# Recognition of the Toxin RelE by a Nanobody

The target is RelE from Pseudomonadota, the toxin of a bacterial toxin–antitoxin addiction module.

Target sequence: MQVFKNAWFTRFARKERISSDDLLDAVNRVSQGLFDADLGSGVYKQRIARPGQGRSKGYRSILLFRKDERCFFVYGYAKSELENITAQEEIQFRLMARHVLNLSQDQLALLMANGQFEEVN

Starting nanobody sequence: QVQLQESGGGLVQPGGSLRLSCAASGFDDIFAVMSWVRQAPGEGREWVSSIYVLGGTTYYADSVKGRFTIARDNVKNTLYLLMDSLKSDDTAVYYCARRVLIRREPDSWGQGTQVTVSS

Here is the predicted structure of the unmutated complex.
């Protein structure tokens, strides 16, 4: 299973100091069928937990997931925000999933070289 | 930050055509939505057209549908607005704008290019 984050989420995770371990844990939970919402077409809403942080920051993320293949973090926000994804936004995330989850290895490598995606290790 | 620079505005007669360009520099995110927005003298801003960089889906305001075409060159990172059958009502400053996801207001704006349709 390869895990990636797009350029926007990379900046978000850096700003919020979300670790690679936090992201990998969130993906592992999705792989086990544990997620906040299935938005269709491989789009999931998933909480990013921060072990050892008491009642601290919770984050929600949008990820594009295909089991046993790839996962892409593409959006995130603080749990304290009262924002909901609109129906129009869900449509756009599903369109993203169709394109991104079907990238070839060569296509993905080019996007990574251009800074569009970064692998989570 | 993405920096946006419009060009291609000018004076044109009714029924004429123009092509606006918006060159983007800096980081280009494939999850961006690029838009054209115009502002006529004494009026608020009016959304004209948008394109989703990934997938290329386009949307148009009813006032320009069938006359304007939005397009993007992914290699040059340049947004275009092809304007045909121009009318005096199309006179405005045209701005390009970018947001990096679908939820929020644009995070980048150009300085605008003037389009004047007059005989």
């Amino acid at each position: 299973m390869q895990v990636f984050k797009n350029a926007w989420f990379t900046r978000f995770a850096r700003k919020e100091r979300i670790s690679s371990d936090d992201l990998l844990d969130a993906v592992n939970r999705v792989s086990q069928g544990l997620f906040d919402a299935d938005l269709g077409s491989g789009v999931y809403k998933q909480r990013i937990a921060r072990p050892g942080q008491g009642r601290s920051k919770g984050y929600r993320s949008i990820l594009l997931f295909r089991k046993d293949e790839r996962c892409f973090f593409v959006y995130g926000y603080a749990k304290s925000e009262l924002e909901n994804i609109t129906a129009q936004e869900e449509i756009q995330f599903r369109l993203m999933a169709r394109h991104v989850l079907n990238l070839s290895q060569d296509q993905l490598a080019l996007l990574m070289a251009n800074g569009q995606f970064e692998e989570v290790n | 930050q993405v920096q946006l620079q419009e060009s291609g505005g000018g004076l044109v007669q009714p029924g004429g055509s123009l092509r606006l360009s918006c060159a983007a520099s800096g980081f280009d995110d494939i999850f961006a939505v690029m838009s054209w927005v115009r502002q006529a003298p004494g009026e608020g801003r009016e959304w004209v057209s948008s394109i989703y960089v990934l997938g290329g889906t386009t949307y148009y305001a009813d006032s320009v549908k069938g006359r304007f075409t939005i397009a993007r060159d992914n290699v040059k990172n340049t947004l275009y607005l092809l304007m045909d059958s121009l009318k005096s009502d199309d006179t405005a400053v045209y701005y390009c704008a970018r947001r990096v996801l679908i939820r929020r207001e644009p995070d980048s704006w150009g300085q605008g290019t003037q389009v004047t349709v007059s005989s």

Residues are numbered sequentially along each chain, without an antibody numbering scheme. The site on RelE combines helical residues, including W8, E89, Q92, F93 and M96, with the strand residues N6, V74, Y75 and F117 and a loop bearing Q116. All structures and binding changes described here are computed predictions, not measurements. Each variant is built on, and compared with, the best design so far, called the incumbent.

## 1. I30L and Y52L

Carrying I30L and Y52L, the binder is predicted to attach to RelE more firmly. In CDR2, Y52 rests against target Q92, whereas leucine also reaches L95 and M96, plausibly a good match for this aliphatic stretch of helix. In CDR1, L30 stays against target L111 and Q116 but gives up F117 and a backbone hydrogen bond to Q116. The two effects cannot be separated, and both replacements are carried forward.

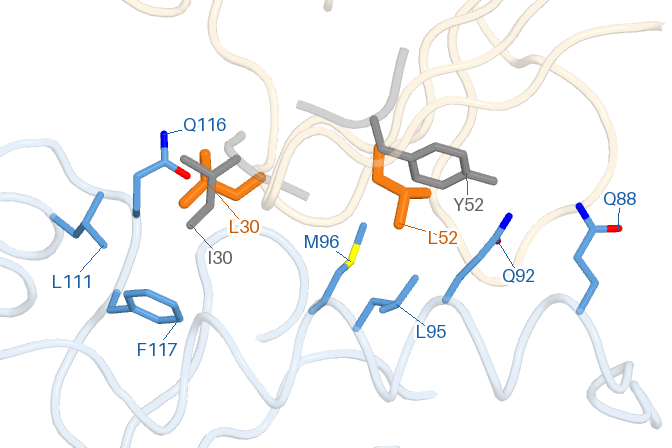
I30L and Y52L, with old side chains in gray, new ones in orange, and target residues including Q92, L95, M96 and Q116 in blue. These views use one predicted model apiece and draw its polar contacts as dashes; the description keeps to bonds found in a majority of the models.

## 2. I102R and R104E

When I102R and R104E are introduced into CDR3, the modelled complex is much weaker. In the incumbent, I102 lies against target Y75, I85 and F93, while R104 forms a salt bridge with target E89 and a hydrogen bond to the backbone of N84. The variant cannot be placed reliably. A charge among nonpolar groups and a carboxylate near E89 are both plausible liabilities.

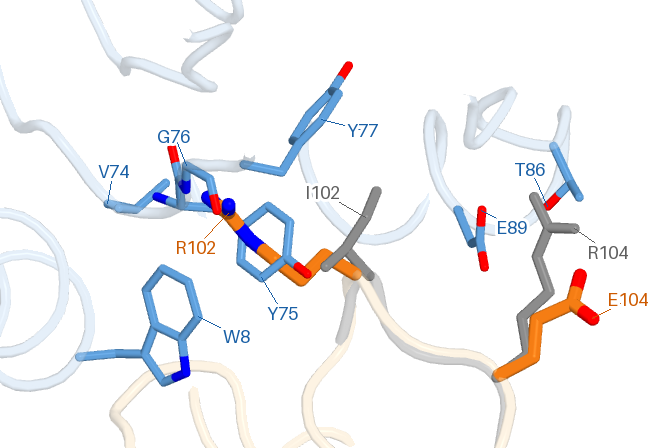
I102R and R104E laid onto the incumbent's pose, near target W8, Y75, T86 and E89.

## 3. F31T and L101M

If F31T and L101M are made, binding is expected to be far poorer. F31 of CDR1 occupies a largely hydrophobic patch formed by target N6, L64, V74, M96, V100 and F117, and L101 of CDR3 meets target Q92, F93 and M96. No dependable binding geometry emerges for the variant. Small, polar threonine would probably cover the patch poorly, though the flexible methionine may also contribute.

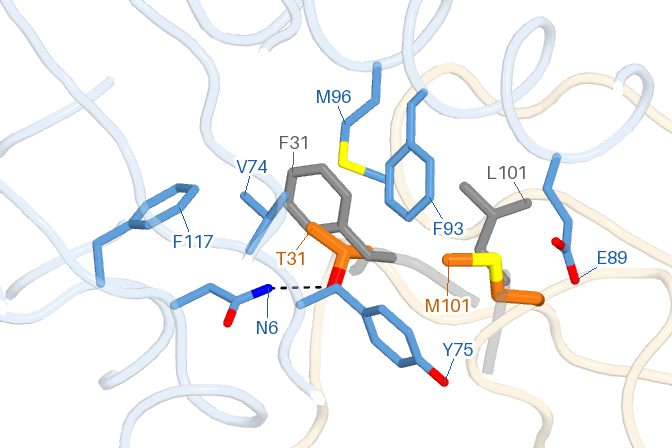
F31T and L101M, with target N6, V74, F93, M96 and F117.

## 4. L30F and R103G

With L30F and R103G, the computed verdict is severe impairment. Binder R103 lies along target Y75, hydrogen-bonds to it and pairs with E81; glycine loses all of this and only grazes target E89. F30 keeps target L111 but exchanges Q116 for H99. Elsewhere, binder L52 leaves target Q92 and M96, and binder F31 leaves L64, suggesting a disturbance that spreads across the interface.

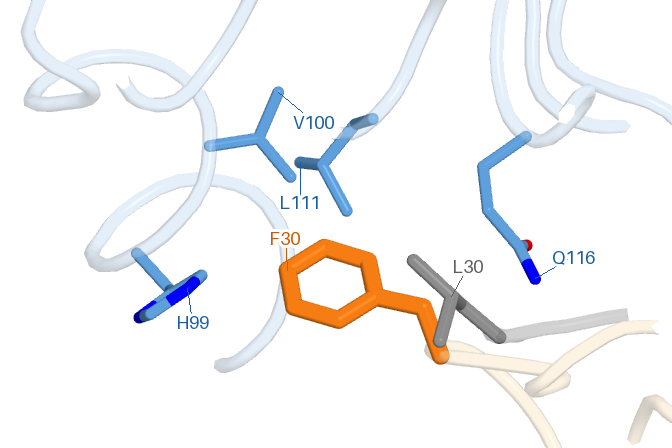
L30F, with target H99, V100, L111 and Q116.

## 5. F31V and R104I

The variant with F31V and R104I is predicted to bind far less tightly than the incumbent. Its orientation on RelE is uncertain, so any explanation rests on what is removed. Valine is probably too short to span the patch beneath binder F31, and isoleucine cannot reproduce the salt bridge from R104 to target E89.

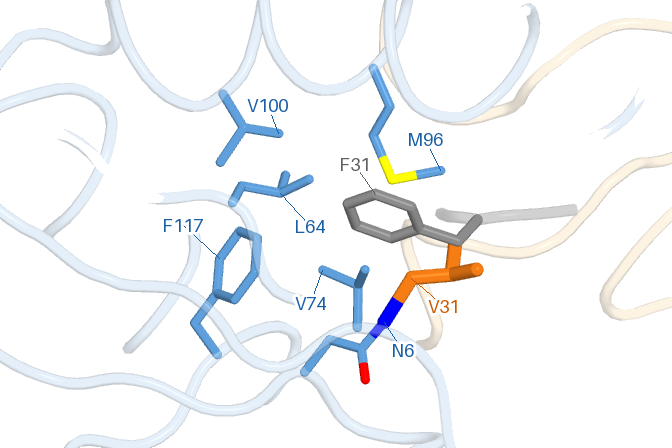
F31V, with target N6, L64, V74, M96, V100 and F117.

## 6. L52D and L101F

Carrying L52D and L101F, the binder is expected to hold RelE much less firmly. Both original leucines lean on the target helix bearing Q92 and M96, and neither new residue can be located with confidence. Aspartate may pay for shedding water beside a nonpolar surface, while phenylalanine may crowd a space that accommodates leucine.

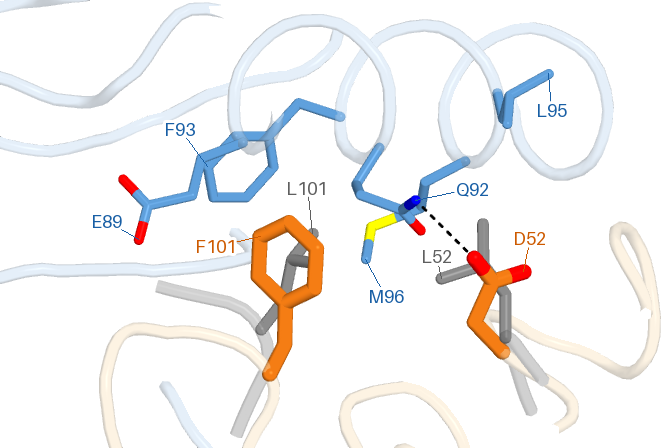
L52D and L101F, with target E89, Q92, F93, L95 and M96.

## 7. F31V and L101Y

When F31V and L101Y are introduced, the predicted complex is much weaker, and its arrangement is unresolved. The incumbent's F31 and L101 both touch target M96, so this pair plausibly leaves a gap on one side and excess bulk on the other. A second large loss involving F31V casts suspicion on valine, although it has a companion replacement each time.

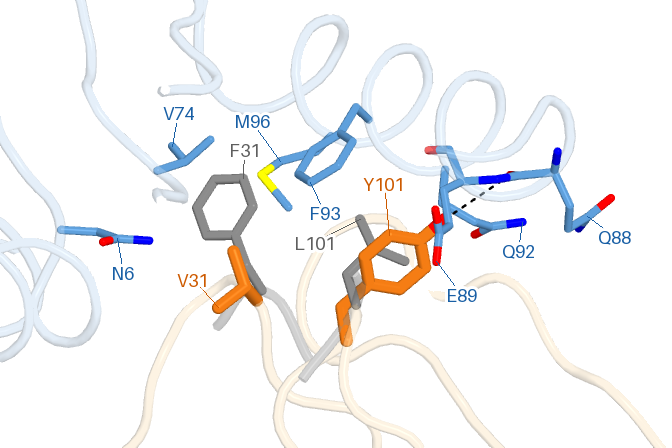
F31V and L101Y, with target N6, V74, Q92, F93 and M96.

## 8. L30I and I102G

If L30I and I102G are made, modelled binding is far better. Restoring I30 recovers the backbone hydrogen bond to target Q116, though contact with L111 lapses. G102 gives up the isoleucine's contacts with target Y75, I85 and F93, and instead hydrogen-bonds to Y75 through its backbone. Glycine may let CDR3 approach in a conformation that a side chain hinders.

The gain belongs to the pair, and comes even though binder F31 loses target L64, binder V100 loses target Y75, and R103 loses its hydrogen bond to that tyrosine. This variant becomes the incumbent.

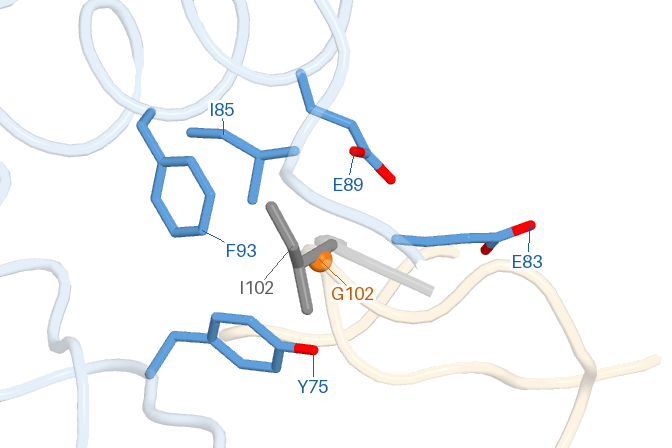
I102G, with target Y75, E83, I85, E89 and F93.

## 9. Y59N and R104S

With Y59N and R104S, the predicted verdict is impairment. Y59 of CDR2 rests on target Q92 and hydrogen-bonds to it, whereas the shorter asparagine finds no lasting partner. R104, which in this incumbent pairs with target E83, becomes a serine that merely brushes E89. Both replacements shorten a side chain that makes a polar link, and either could account for the loss.

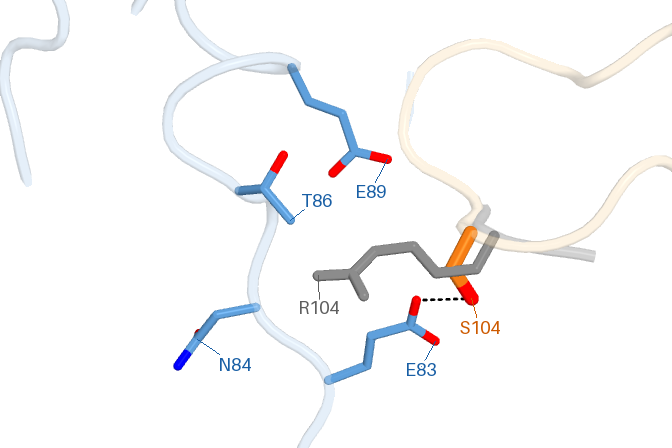
R104S, with target E83, N84, T86 and E89.

## 10. F31L and V100S

The variant with F31L and V100S is computed to bind far less tightly than the incumbent. L31 retains target N6, V74 and M96 but falls short of target V100 and F117. The binder's own V100, in CDR3, sits against target W8, which serine scarcely reaches. Reduced nonpolar coverage is the likely cost, and new hydrogen bonds from binder D29 to target N6 and the A7 backbone do not make up for it.

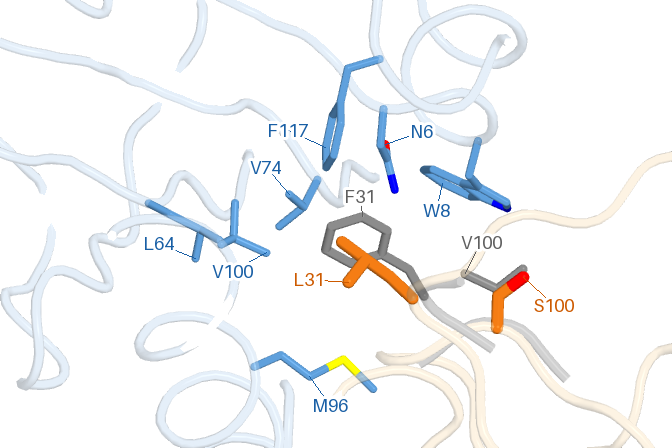
Binder replacements F31L and V100S, with target N6, W8, V74, M96, V100 and F117.

## 11. F27L and G55Q

Carrying F27L and G55Q, the binder is predicted to attach less firmly. F27 of CDR1 covers target A7, G115 and Q116, while leucine only skims A7 and R11. In CDR2, G55 hardly meets target H99, whereas glutamine contacts L95 and M96 and hydrogen-bonds to the Q92 backbone. However, binder F31 loses target V74 and binder L54 loses M96, so the added contacts appear to be worth less than those surrendered.

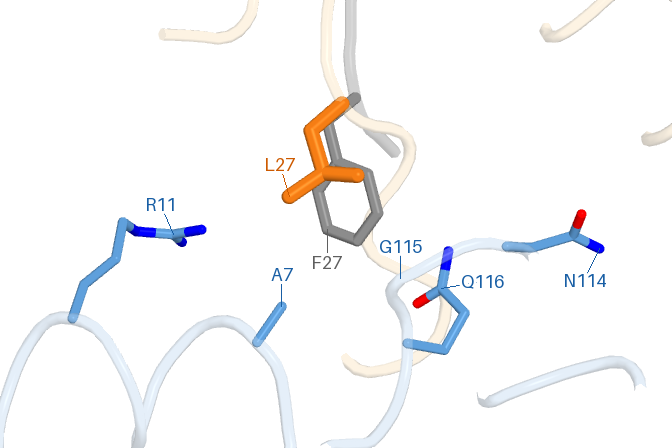
F27L, with target A7, R11, G115 and Q116.

## 12. I30L and L52F

When I30L and L52F are introduced, the modelled complex is much weaker. Yet L30 keeps the backbone hydrogen bond to target Q116 and adds L111, and F52 touches target Q92 just as the incumbent's leucine does. Binder F27 slips off target G115, but these small changes do not explain so large a decline.

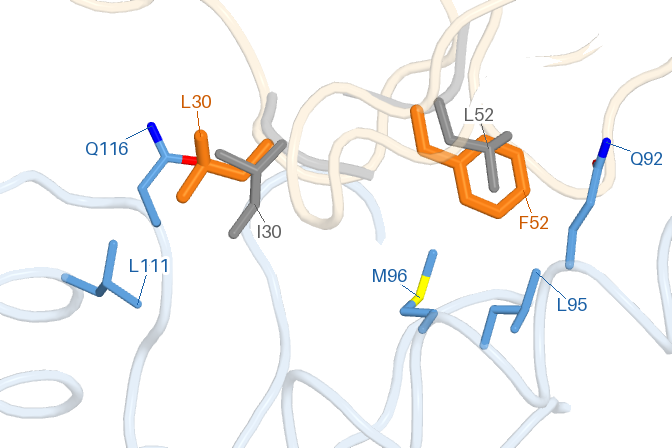
I30L and L52F, with target Q92, L95, M96, L111 and Q116.

## 13. L52I and R103W

If L52I and R103W are made, binding is expected to be far poorer. The incumbent sets L52 against target Q92 and R103 against target Y75; the variant yields no trustworthy structure for comparison. Isoleucine branches closer to the backbone, and tryptophan substitutes a rigid, neutral ring system for a flexible cation, so either may fit badly.

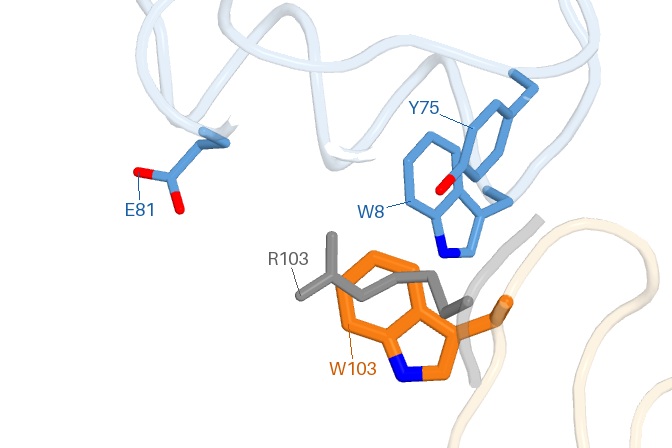
R103W, with target W8, Y75 and E81.

## 14. L54S and L101V

With L54S and L101V, the computed verdict is a large impairment. L54 of CDR2 lies on target M96 and H99, where serine makes only glancing contact. V101 keeps target F93 and M96 but loses Q92. CDR1 also shifts: I30 gains target F117 and F31 gains L64, while F27 loses A7, G115 and Q116. Trimming both leucines probably loosens the fit along the helix.

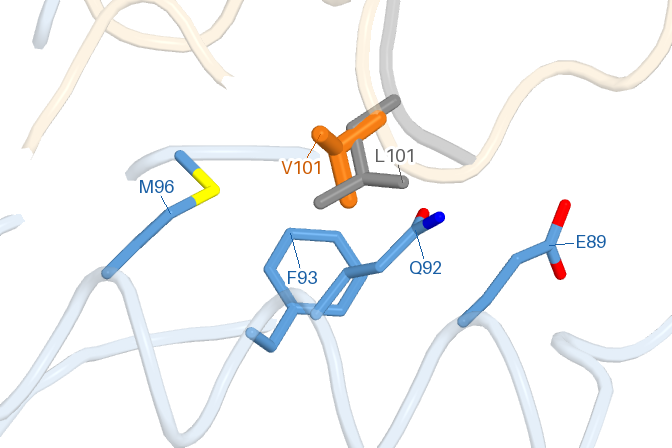
L101V, with target E89, Q92, F93 and M96.

## 15. D28N and V100Y

By prediction, the variant with D28N and V100Y binds more tightly than the incumbent. Where binder V100 touches only target W8, tyrosine lies against both W8 and Y75 and hydrogen-bonds to N6 and the V74 backbone. Binder R103 also gains contact with W8. In CDR1, N28 preserves the backbone hydrogen bond that D28 makes to target Q116.

A hydroxyl-tipped ring seems well suited to this mixture of aromatic and polar groups, although removing the charge at position 28 may also help. Both replacements are carried forward.

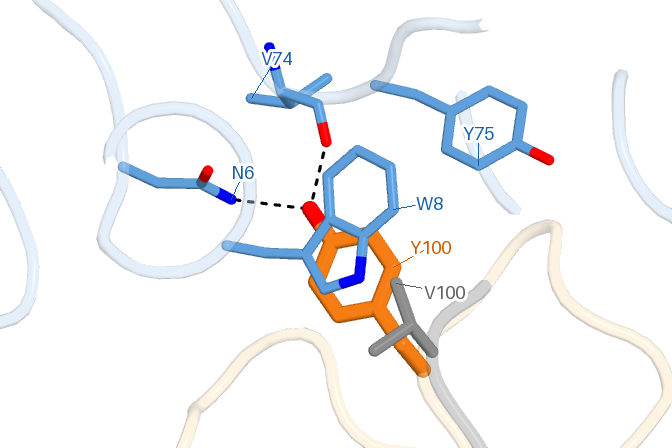
Binder replacement V100Y, with target N6, W8, V74 and Y75.

## 16. F27R and Y59F

Carrying F27R and Y59F, the binder is expected to attach much less firmly. R27 leaves the surface that phenylalanine covers and lies against target R11, where the like charges presumably repel. F59 lacks the hydroxyl for a hydrogen bond to target Q92 and makes little contact. Binder R103 loses target W8 and R104 loses its salt bridge, here with E89. New links from binder L52 to target L95 and from binder R99 to Q92 do not compensate, and the incumbent stands.

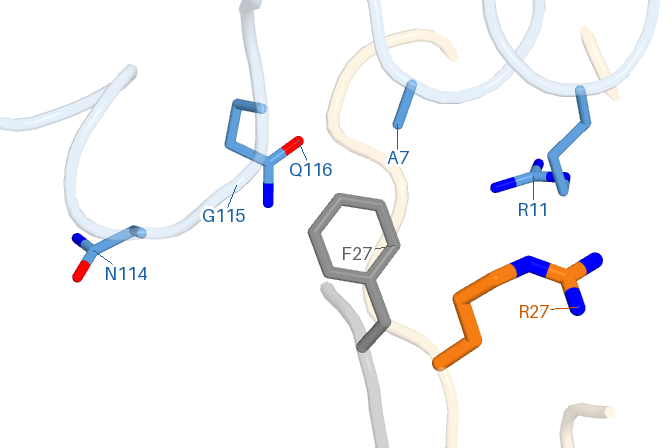
F27R, with target A7, R11, G115 and Q116.

## What RelE asks of a binder

The best design overall is variant 15, which differs from the start by D28N, Y52L, V100Y and I102G. It is predicted to bind far better than the starting nanobody, and its interface is modelled with confidence.

Final sequence: QVQLQESGGGLVQPGGSLRLSCAASGFNDIFAVMSWVRQAPGEGREWVSSILVLGGTTYYADSVKGRFTIARDNVKNTLYLLMDSLKSDDTAVYYCARRYLGRREPDSWGQGTQVTVSS

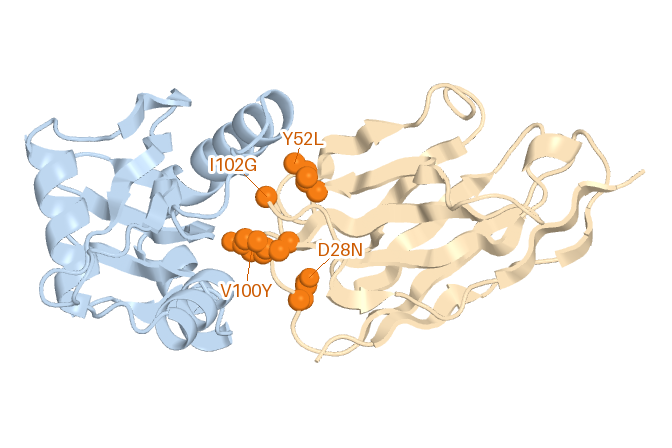
The final complex, with RelE in pale blue, the binder in pale orange, and side chains that differ from the start as orange spheres.

Because the replacements come in pairs, preferences at single positions are inferences. In CDR1, the predictions favor phenylalanine at 27, over target A7, G115 and Q116, and at 31, in the patch around target V74, M96 and F117. Between them, binder N28 and I30 hold target Q116 through backbone hydrogen bonds. Along the target helix from Q92 to H99, the favored residues are leucines at binder positions 52, 54 and 101 and a hydrogen-bonding tyrosine at 59.

Elsewhere in CDR3, the predictions favor tyrosine at 100 against target W8 and Y75, glycine at 102 with its backbone bonded to Y75, and arginines at 103 and 104, the first on those same rings and the second beside a target glutamate.

They disfavor designs that shrink binder residues 27, 31 or 54, put serine at 100, exchange the leucines at 52 and 101 for other shapes, or remove either of those arginines. Like charges near target R11 or E89 also appear best avoided.